# An antibody Fv against a sulfur transfer protein

The target is a sulfur transfer protein of thiamine biosynthesis from Methanolobus. The site combines strands and loops near its N-terminus, midway along the chain and in its C-terminal tail.

The target sequence is: MNVILPNGDIQELAMGPLTVVELLQHLGISLGEVLVSKNKCIIPEDSILENGDNVRIMQVIFGG

The starting Fv is: VH: QVQLQESGPGLVKPSETLSLTCAVSGYSISSGYHWGWIRQPPGKGLEWIGSIYRVEYLFYNPSLKSRVTISVDTSKNQFSLKLSSVTAADTAVYYCAGMTFPDWTPHNWGQGTLVTVSS VL: QSVLTQPPSVSAAPGQKVTISCSGSSSNIEIDGVSWYQQLPGTAPKLLIYDDNKRPSGIPDRFSGSKSGTSATLGITGLQTGDEADYYCGTQDTRDNLVFGGGTKLEIK

Modelled complex:
């Protein structure tokens, strides 16, 4: 899968199938600090990611 | 049919806070999409200010981040912009916008409101 | 200095065709979908094209979009005097910013 990291770097990872939570654990990213999208759709943490997916991990700021 | 309308003072003094509200009709603001602010200085191009997703998650233009607050009032179906410590460079037409799809493209725009920063 | 580069102006006669270019990079246009906006004088921007080549409901098919690598193009055929406007491209970059081109003024002679 192609993964865009919060810093804007793009990594190609040969991983899947796995959940969003499992990907974030592998990358050392806290679940409460990011939103994740697959194919331009923001998806919940229990969603399945597959090898070949385009994934974006977005740093968020809590507030509002 | 989603409609957005900006409101707020058209004149703000330097160093003060610019405050605008966007009223949303025809769609619930809490529905899980992005709501945002874009500005355009007179005779110049478009600049994204920031957005809020699901009334909770904030995305800010890095060049403005320290001065921007975006908030939501779900009971009034409105969202707001505060821009602190304004200067003449903040004079612009301010647009609110909505992304009613699960993408990042502003599909719906308000009509815009001019805010002039002048003493 | 816009993140995305557009020509400042283009011109054509009624009934003709014009293209407007938008040049970006591998951190924006190459990765994310390109949108195009029409801004008629004194009005708010209106979405013409999203996700490179898709038209929202109500946008006629004489407006078209395409992308190759780090470059995108808006095409307008059957030009009408009412098409005289500023046109902007936009996209998301890899740091989740919305970025825009500087705009192109279309003049109809």
């Amino acid at each position: 899968m192609n993964v865009i990291l919060p810093n804007g770097d793009i990594q190609e990872l040969a991983m899947g199938p796995l959940t969003v939570v499992e990907l974030l654990q592998h990358l050392g990213i806290s679940l409460g600090e990011v939103l994740v999208s697959k194919n331009k759709c923001i998806i919940p943490e229990d969603s399945i990611l597959e090898n070949g997916d385009n994934v974006r991990i977005m740093q968020v700021i809590f507030g509002g | 049919q989603v409609q957005l309308q900006e409101s707020g003072p058209g004149l703000v003094k330097p160093s003060e806070t610019l405050s605008l509200t966007c009223a949303v009709s025809g769609y619930s603001i809490s529905s899980g999409y992005h709501w945002g602010w874009i500005r355009q200085p007179p005779g110049k191009g478009l600049e994204w200010i920031g957005s809020i997703y699901r009334v909770e998650y904030l995305f800010y233009n890095p060049s403005l981040k320290s001065r921007v607050t975006i908030s939501v009032d779900t009971s009034k179906n409105q969202f707001s912009l505060k821009l602190s410590s304004v200067t003449a460079a903040d004079t612009a037409v301010y647009y609110c916008a909505g992304m009613t799809f699960p993408d990042w493209t502003p599909h719906n725009w308000g009509q815009g409101t001019l805010v002039t920063v002048s003493s | 200095q816009s993140v995305l580069t557009q020509p400042p102006s283009v011109s054509a006669a009624p009934g003709q065709k014009v293209t407007i270019s938008c040049s970006g990079s591998s951190s924006n246009i190459e990765i994310d979908g390109v949108s195009w906006y029409q801004q008629l004088p004194g009005t708010a921007p209106k979405l013409l094209i999203y996700d490179d080549n898709k038209r929202p409901s109500g946008i006629p098919d004489r407006f078209s979009g395409s992308k190759s690598g780090t470059s995108a193009t808006l095409g307008i055929t059957g030009l009408q005097t009412g098409d005289e406007a500023d046109y902007y491209c936009g996209t998301q970059d890899t740091r989740d910013n919305l970025v825009f081109g500087g705009g192109t003024k279309l003049e109809i002679k």

Numbering is sequential along each chain. Binder residues are labelled heavy or light; unlabelled residues are the target's. Every structure and outcome here comes from computation, with nothing measured. Each variant is built on and compared with the reference, the best design so far.

## The light-chain loops and CDR-H2

We begin with light G33D + D93E + T94S, which is predicted to bind more weakly. In the reference, light Gly33 grazes Lys40, the light Asp93 backbone hydrogen-bonds to Arg56, and light Thr94 rests against Ile4 and Gly8. The variant has no reliable pose, and any of the swaps could be responsible.

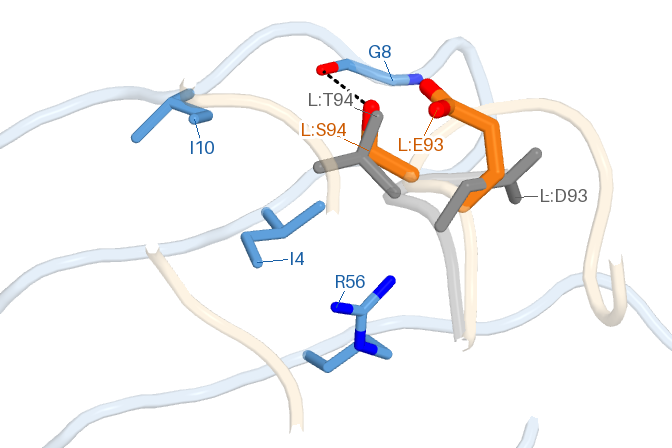
Light T94S and D93E near target Ile4, Gly8, Ile10 and Arg56, with old side chains gray, new ones orange and target residues blue. Dashes in these pictures mark polar contacts in a single prediction; the text counts only contacts that most of the models share.

Light D93E alone underperforms badly in silico, with no dependable pose. The charge is conserved and the original bond uses the backbone, so the longer side chain may disturb the loop's shape. Why it fares worse alone is unexplained.

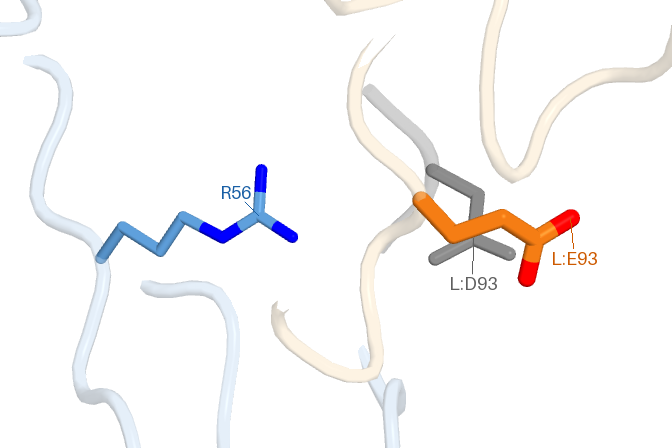
Light D93E beside target Arg56.

With heavy Y53S, the modelled interaction gets weaker and the pose becomes uncertain. Heavy Tyr53 lies against Leu35 and Ile42, and serine is probably too small and polar to cover that hydrophobic pair.

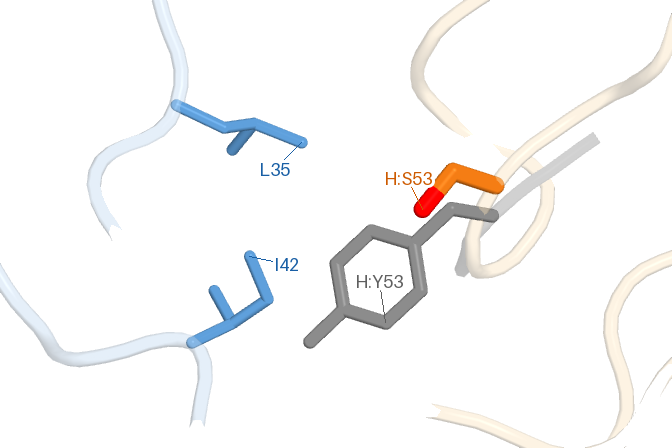
Heavy Y53S with target Leu35 and Ile42.

Heavy L58Y + light T94N leaves predicted binding about unchanged. Heavy Tyr58 keeps leucine's backbone bond to Ile61 and also reaches Gly64. Light Asn94 gives up Ile4 but still bonds to the Gly8 backbone. The swaps may be tolerated or may offset each other; neither is kept.

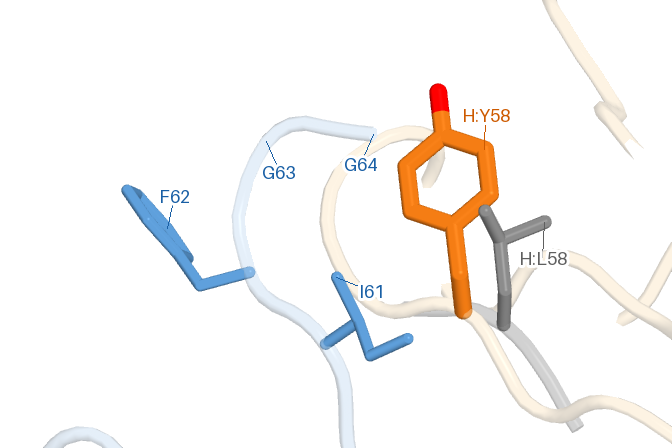
Heavy L58Y along target Ile61 to Gly64.

Heavy I52L + Y53E + light I31A underperforms in silico and yields no trustworthy pose. Heavy Ile52 only brushes Gly64, whereas heavy Tyr53 covers Leu35 and Ile42 and light Ile31 meets Ile10. Losing hydrophobic cover is a plausible cause, though the swaps are not separated.

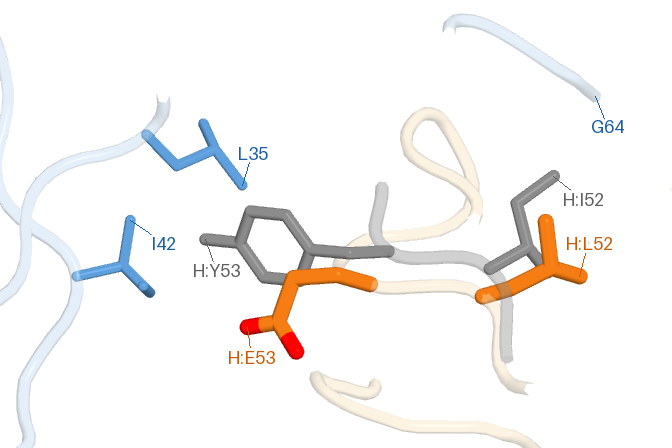
Heavy Y53E and I52L with target Leu35, Ile42 and Gly64.

Heavy Y57H + light I31L + Q92E is also predicted to bind more weakly, with no settled pose. Heavy Tyr57 spans Leu35, Val60 and Phe62, which may suit the smaller, more polar histidine poorly. Changes at light Ile31, against Ile10, and light Gln92, at the edge of Arg56, could also contribute.

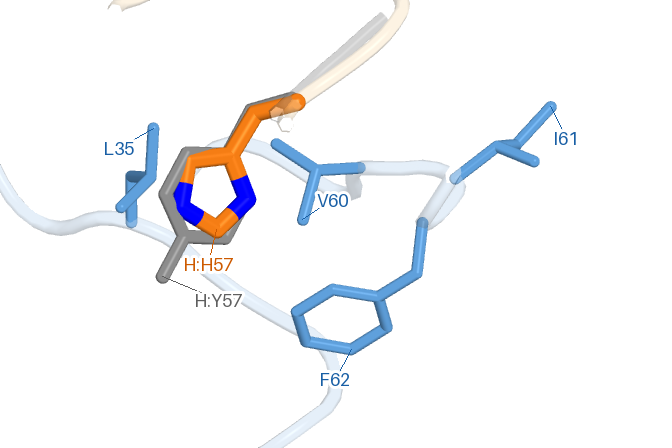
Heavy Y57H among target Leu35, Val60, Ile61 and Phe62.

## The heavy-chain loops and the target's tail

Heavy L58A + M99I is predicted to bind more tightly and becomes the reference. Heavy Ala58 keeps the backbone bond to Ile61, trading leucine's packing on Ile61 and Gly63 for Gly64. Heavy position 99 makes no lasting contact either way. Elsewhere, heavy Tyr60 bonds to the Gly64 backbone and heavy Phe101 settles onto Ile42 and Met58. The loops may be seated better, through either swap.

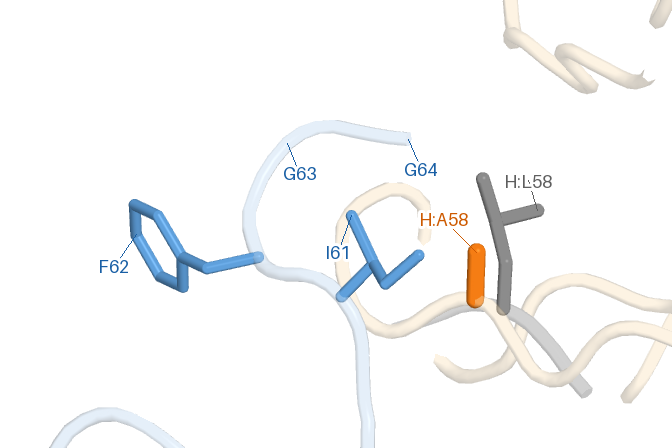
Heavy L58A along target Ile61 to Gly64.

Next, heavy P102K outperforms in silico and is carried forward. Both proline and lysine lie against Lys40, but light Asp32 now forms a salt bridge with that target residue. Since lysine beside lysine offers no charge attraction, the benefit is probably indirect, perhaps from releasing proline's constraint on the backbone.

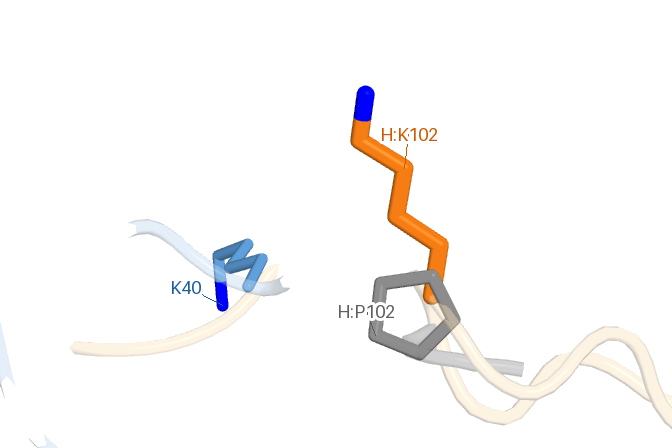
Heavy P102K beside target Lys40.

The modelled interaction weakens with heavy E56R + light Q92L. Heavy Arg56 retains glutamate's packing on Phe62 and backbone bond to Gly63. Light Leu92 still touches the target's Arg56 but cannot make glutamine's hydrogen bond, and the bridge from light Asp32 to Lys40 disappears. That makes the light swap the likelier cause.

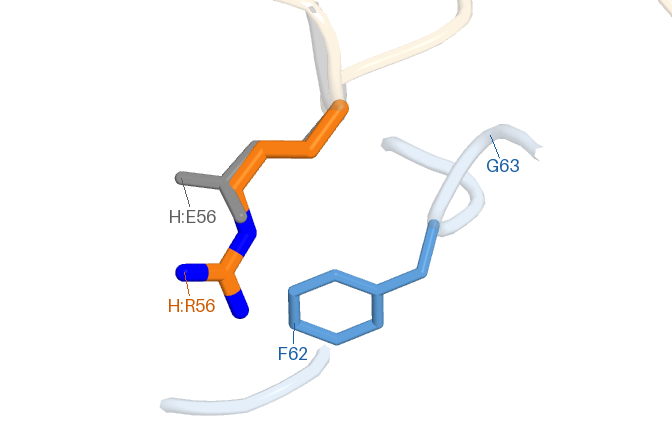
Heavy E56R with target Phe62 and Gly63.

Heavy E56R + T105S performs about like the reference in silico and is set aside. Heavy position 56 keeps its contacts, and heavy position 105 has no consistent contact before or after. Heavy Lys102 slips off Lys40 at no evident cost.

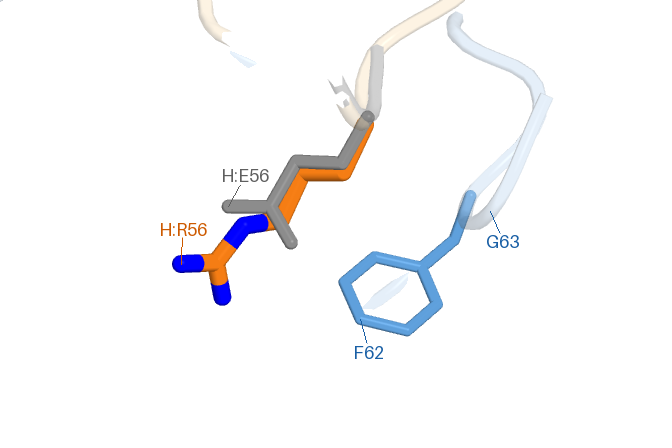
Heavy E56R next to target Phe62 and Gly63.

For heavy R54Q + V55G + T100D, predicted binding gets tighter, giving a new reference. None of these positions holds a steady contact with the target, and heavy Glu56 even loses its packing on Phe62. The contacts do not explain the gain; loop shape or the more negative charge might.

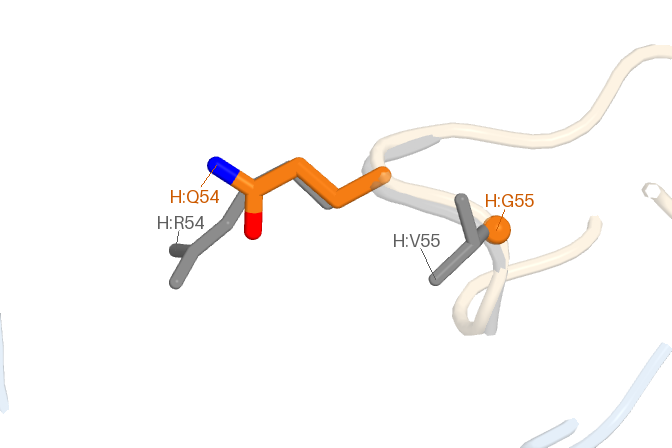
Heavy R54Q and V55G, with no target residue close enough to draw.

Heavy E56R + Y57H + K102P is predicted to bind much more weakly. Heavy Arg56 keeps the backbone bond to Gly63, but heavy His57 loses tyrosine's contact with Phe62, and heavy Ala58 and Tyr60 let go of Gly64. Heavy Pro102 only skims Lys40 and undoes an earlier gain. A looser tail and the restored proline may both matter.

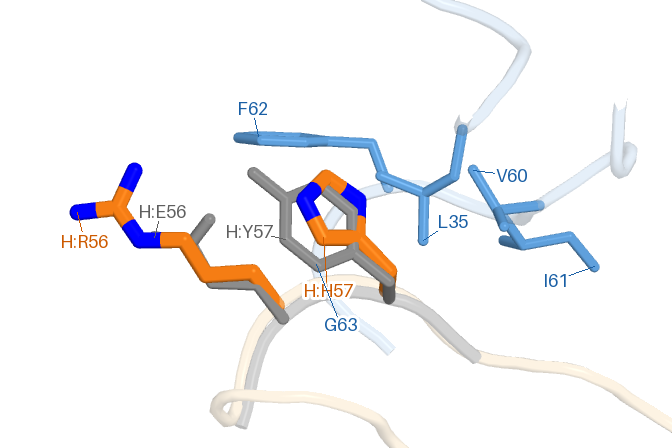
Heavy Y57H and E56R near target Leu35 and Val60 to Gly63.

## Around the target's Arg56 and Lys40

On its own, light Q92L weakens the modelled interaction. Glutamine's hydrogen bond to Arg56 gives way to a glancing contact. Light Asp32 also loses Lys40, and heavy Phe101 leaves Ile42 and Met58. The amide appears to help organize the surrounding interface.

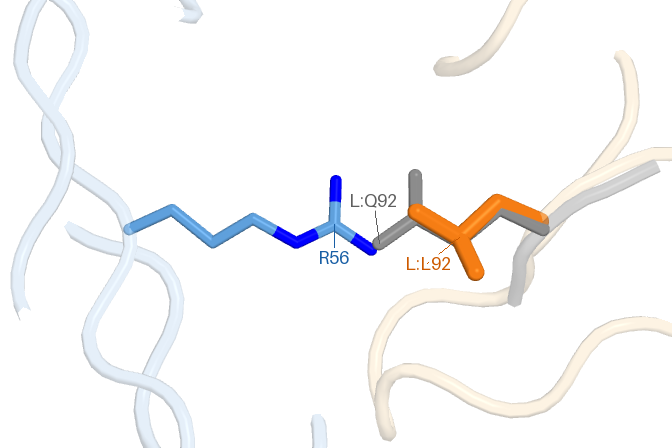
Light Q92L beside target Arg56.

Heavy E56R + light Q92L, now on this newer reference, underperforms in silico again. Heavy Arg56 picks up Phe62, and light Asp51 replaces light Asp32 as the partner of Lys40. Light Leu92 packs against the target's Arg56 without a hydrogen bond, and the new contacts apparently fail to compensate.

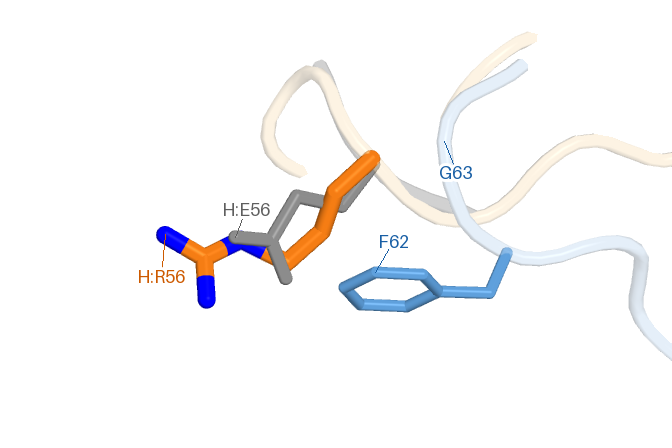
Heavy E56R shown with target Phe62 and Gly63.

Heavy Y60Q + F101L + light D96E is predicted to bind more weakly. Heavy Gln60 keeps Ile61 but loses Gly64, while heavy Leu101 no longer holds Ile42 or Met58. Light Glu96 preserves aspartate's salt bridge to Arg56 and contact with Met58, although light Asp32 loses Lys40. The missing aromatic rings are plausible culprits, but neither is tested alone.

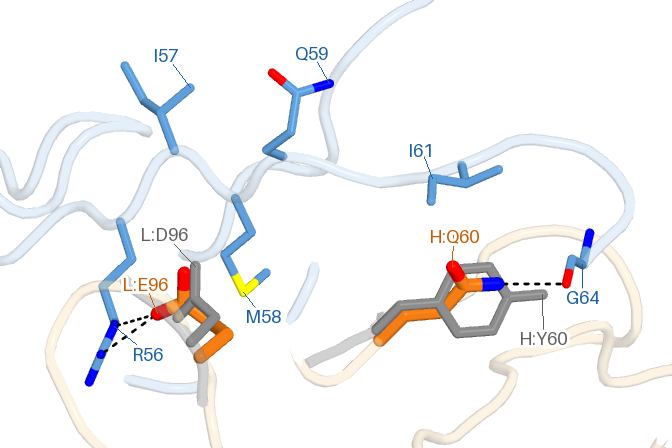
Light D96E and heavy Y60Q with target Arg56, Met58, Ile61 and Gly64.

## The heavy-chain rim and the hydrophobic patch

Heavy E56R by itself makes no appreciable difference to predicted binding, so the reference stays. The bond to Gly63 runs between backbones, which probably explains why reversing the charge is tolerated. This also points to light Q92L as the liability in their pairings.

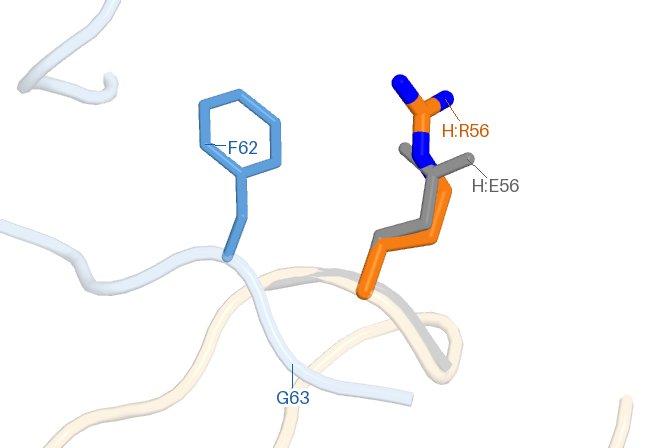
Heavy E56R alongside target Phe62 and Gly63.

With heavy H34L, the modelled interaction gets stronger, and the swap is kept. Neither histidine nor leucine at this CDR-H1 position steadily touches the target. Yet light Gln92 gains packing on Arg56 and light Asp93 regains its backbone bond there, suggesting an indirect effect on how the loops sit.

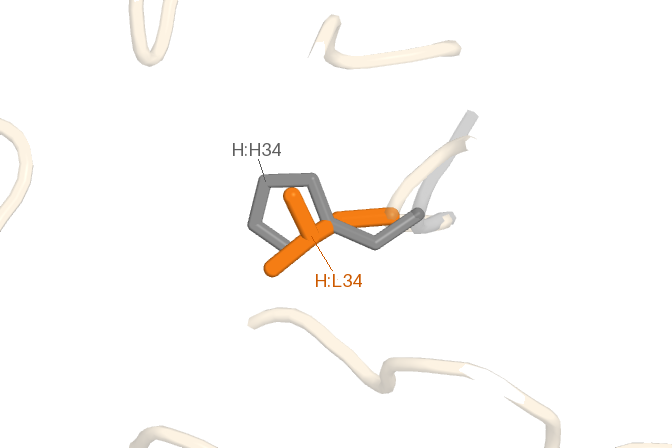
Heavy H34L, with no target residue near enough to draw.

Heavy F59E + light R95P underperforms severely in silico, leaving no credible pose. In the reference, heavy Phe59 covers Met58 and Val60, and light Arg95 lies against Asn7 and bonds to its backbone. Glutamate would put a charge on a hydrophobic surface, and proline could distort CDR-L3; either might account for the drop.

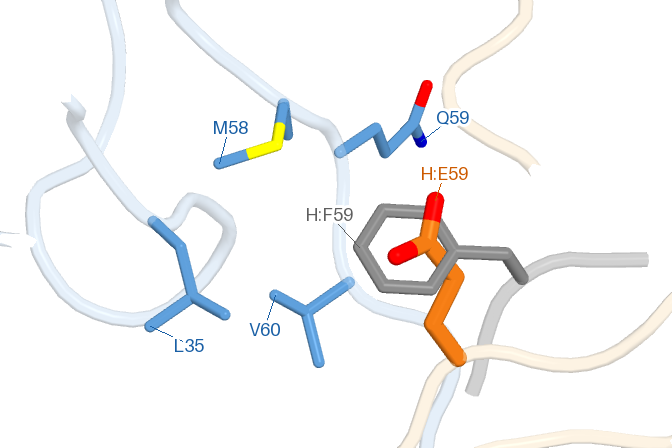
Heavy F59E with target Leu35, Met58, Gln59 and Val60.

## What this target wants

The best design carries heavy H34L + R54Q + V55G + L58A + M99I + T100D + P102K, with the light chain unchanged. It has a confident modelled interface and is predicted to bind far more tightly than the start.

Its sequence is: VH: QVQLQESGPGLVKPSETLSLTCAVSGYSISSGYLWGWIRQPPGKGLEWIGSIYQGEYAFYNPSLKSRVTISVDTSKNQFSLKLSSVTAADTAVYYCAGIDFKDWTPHNWGQGTLVTVSS VL: QSVLTQPPSVSAAPGQKVTISCSGSSSNIEIDGVSWYQQLPGTAPKLLIYDDNKRPSGIPDRFSGSKSGTSATLGITGLQTGDEADYYCGTQDTRDNLVFGGGTKLEIK

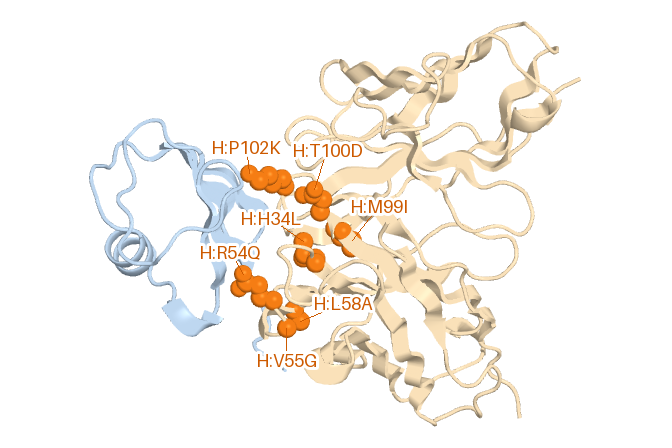
The final complex, with the target pale blue, the binder pale orange and side chains that differ from the start as orange spheres.

The predictions favor aromatic cover over the hydrophobic patch: heavy Tyr53 on Leu35 and Ile42, heavy Tyr57 on Leu35, Val60 and Phe62, heavy Phe59 on Met58 and Val60, and heavy Phe101 on Ile42 and Met58. Only heavy Tyr53 among these is tested singly. Along the tail, heavy Tyr60 rests on Ile61, while heavy positions 56 and 58 bond through their backbones and appear to accept varied side chains.

The light chain supplies the polar complement. The models favor light Asp32 and Asp96 against Arg56 and, for the former, Lys40, with glutamine at light 92 and the short aspartate at light 93. Light Ile31, Thr94 and Arg95 hold the N-terminal region from Ile4 to Ile10. Behind and beside these contacts, leucine is preferred to histidine at heavy 34, and lysine to proline at heavy 102.

On these predictions, avoid small or charged replacements for the aromatic rings, a longer acid at light 93, and leucine at light 92.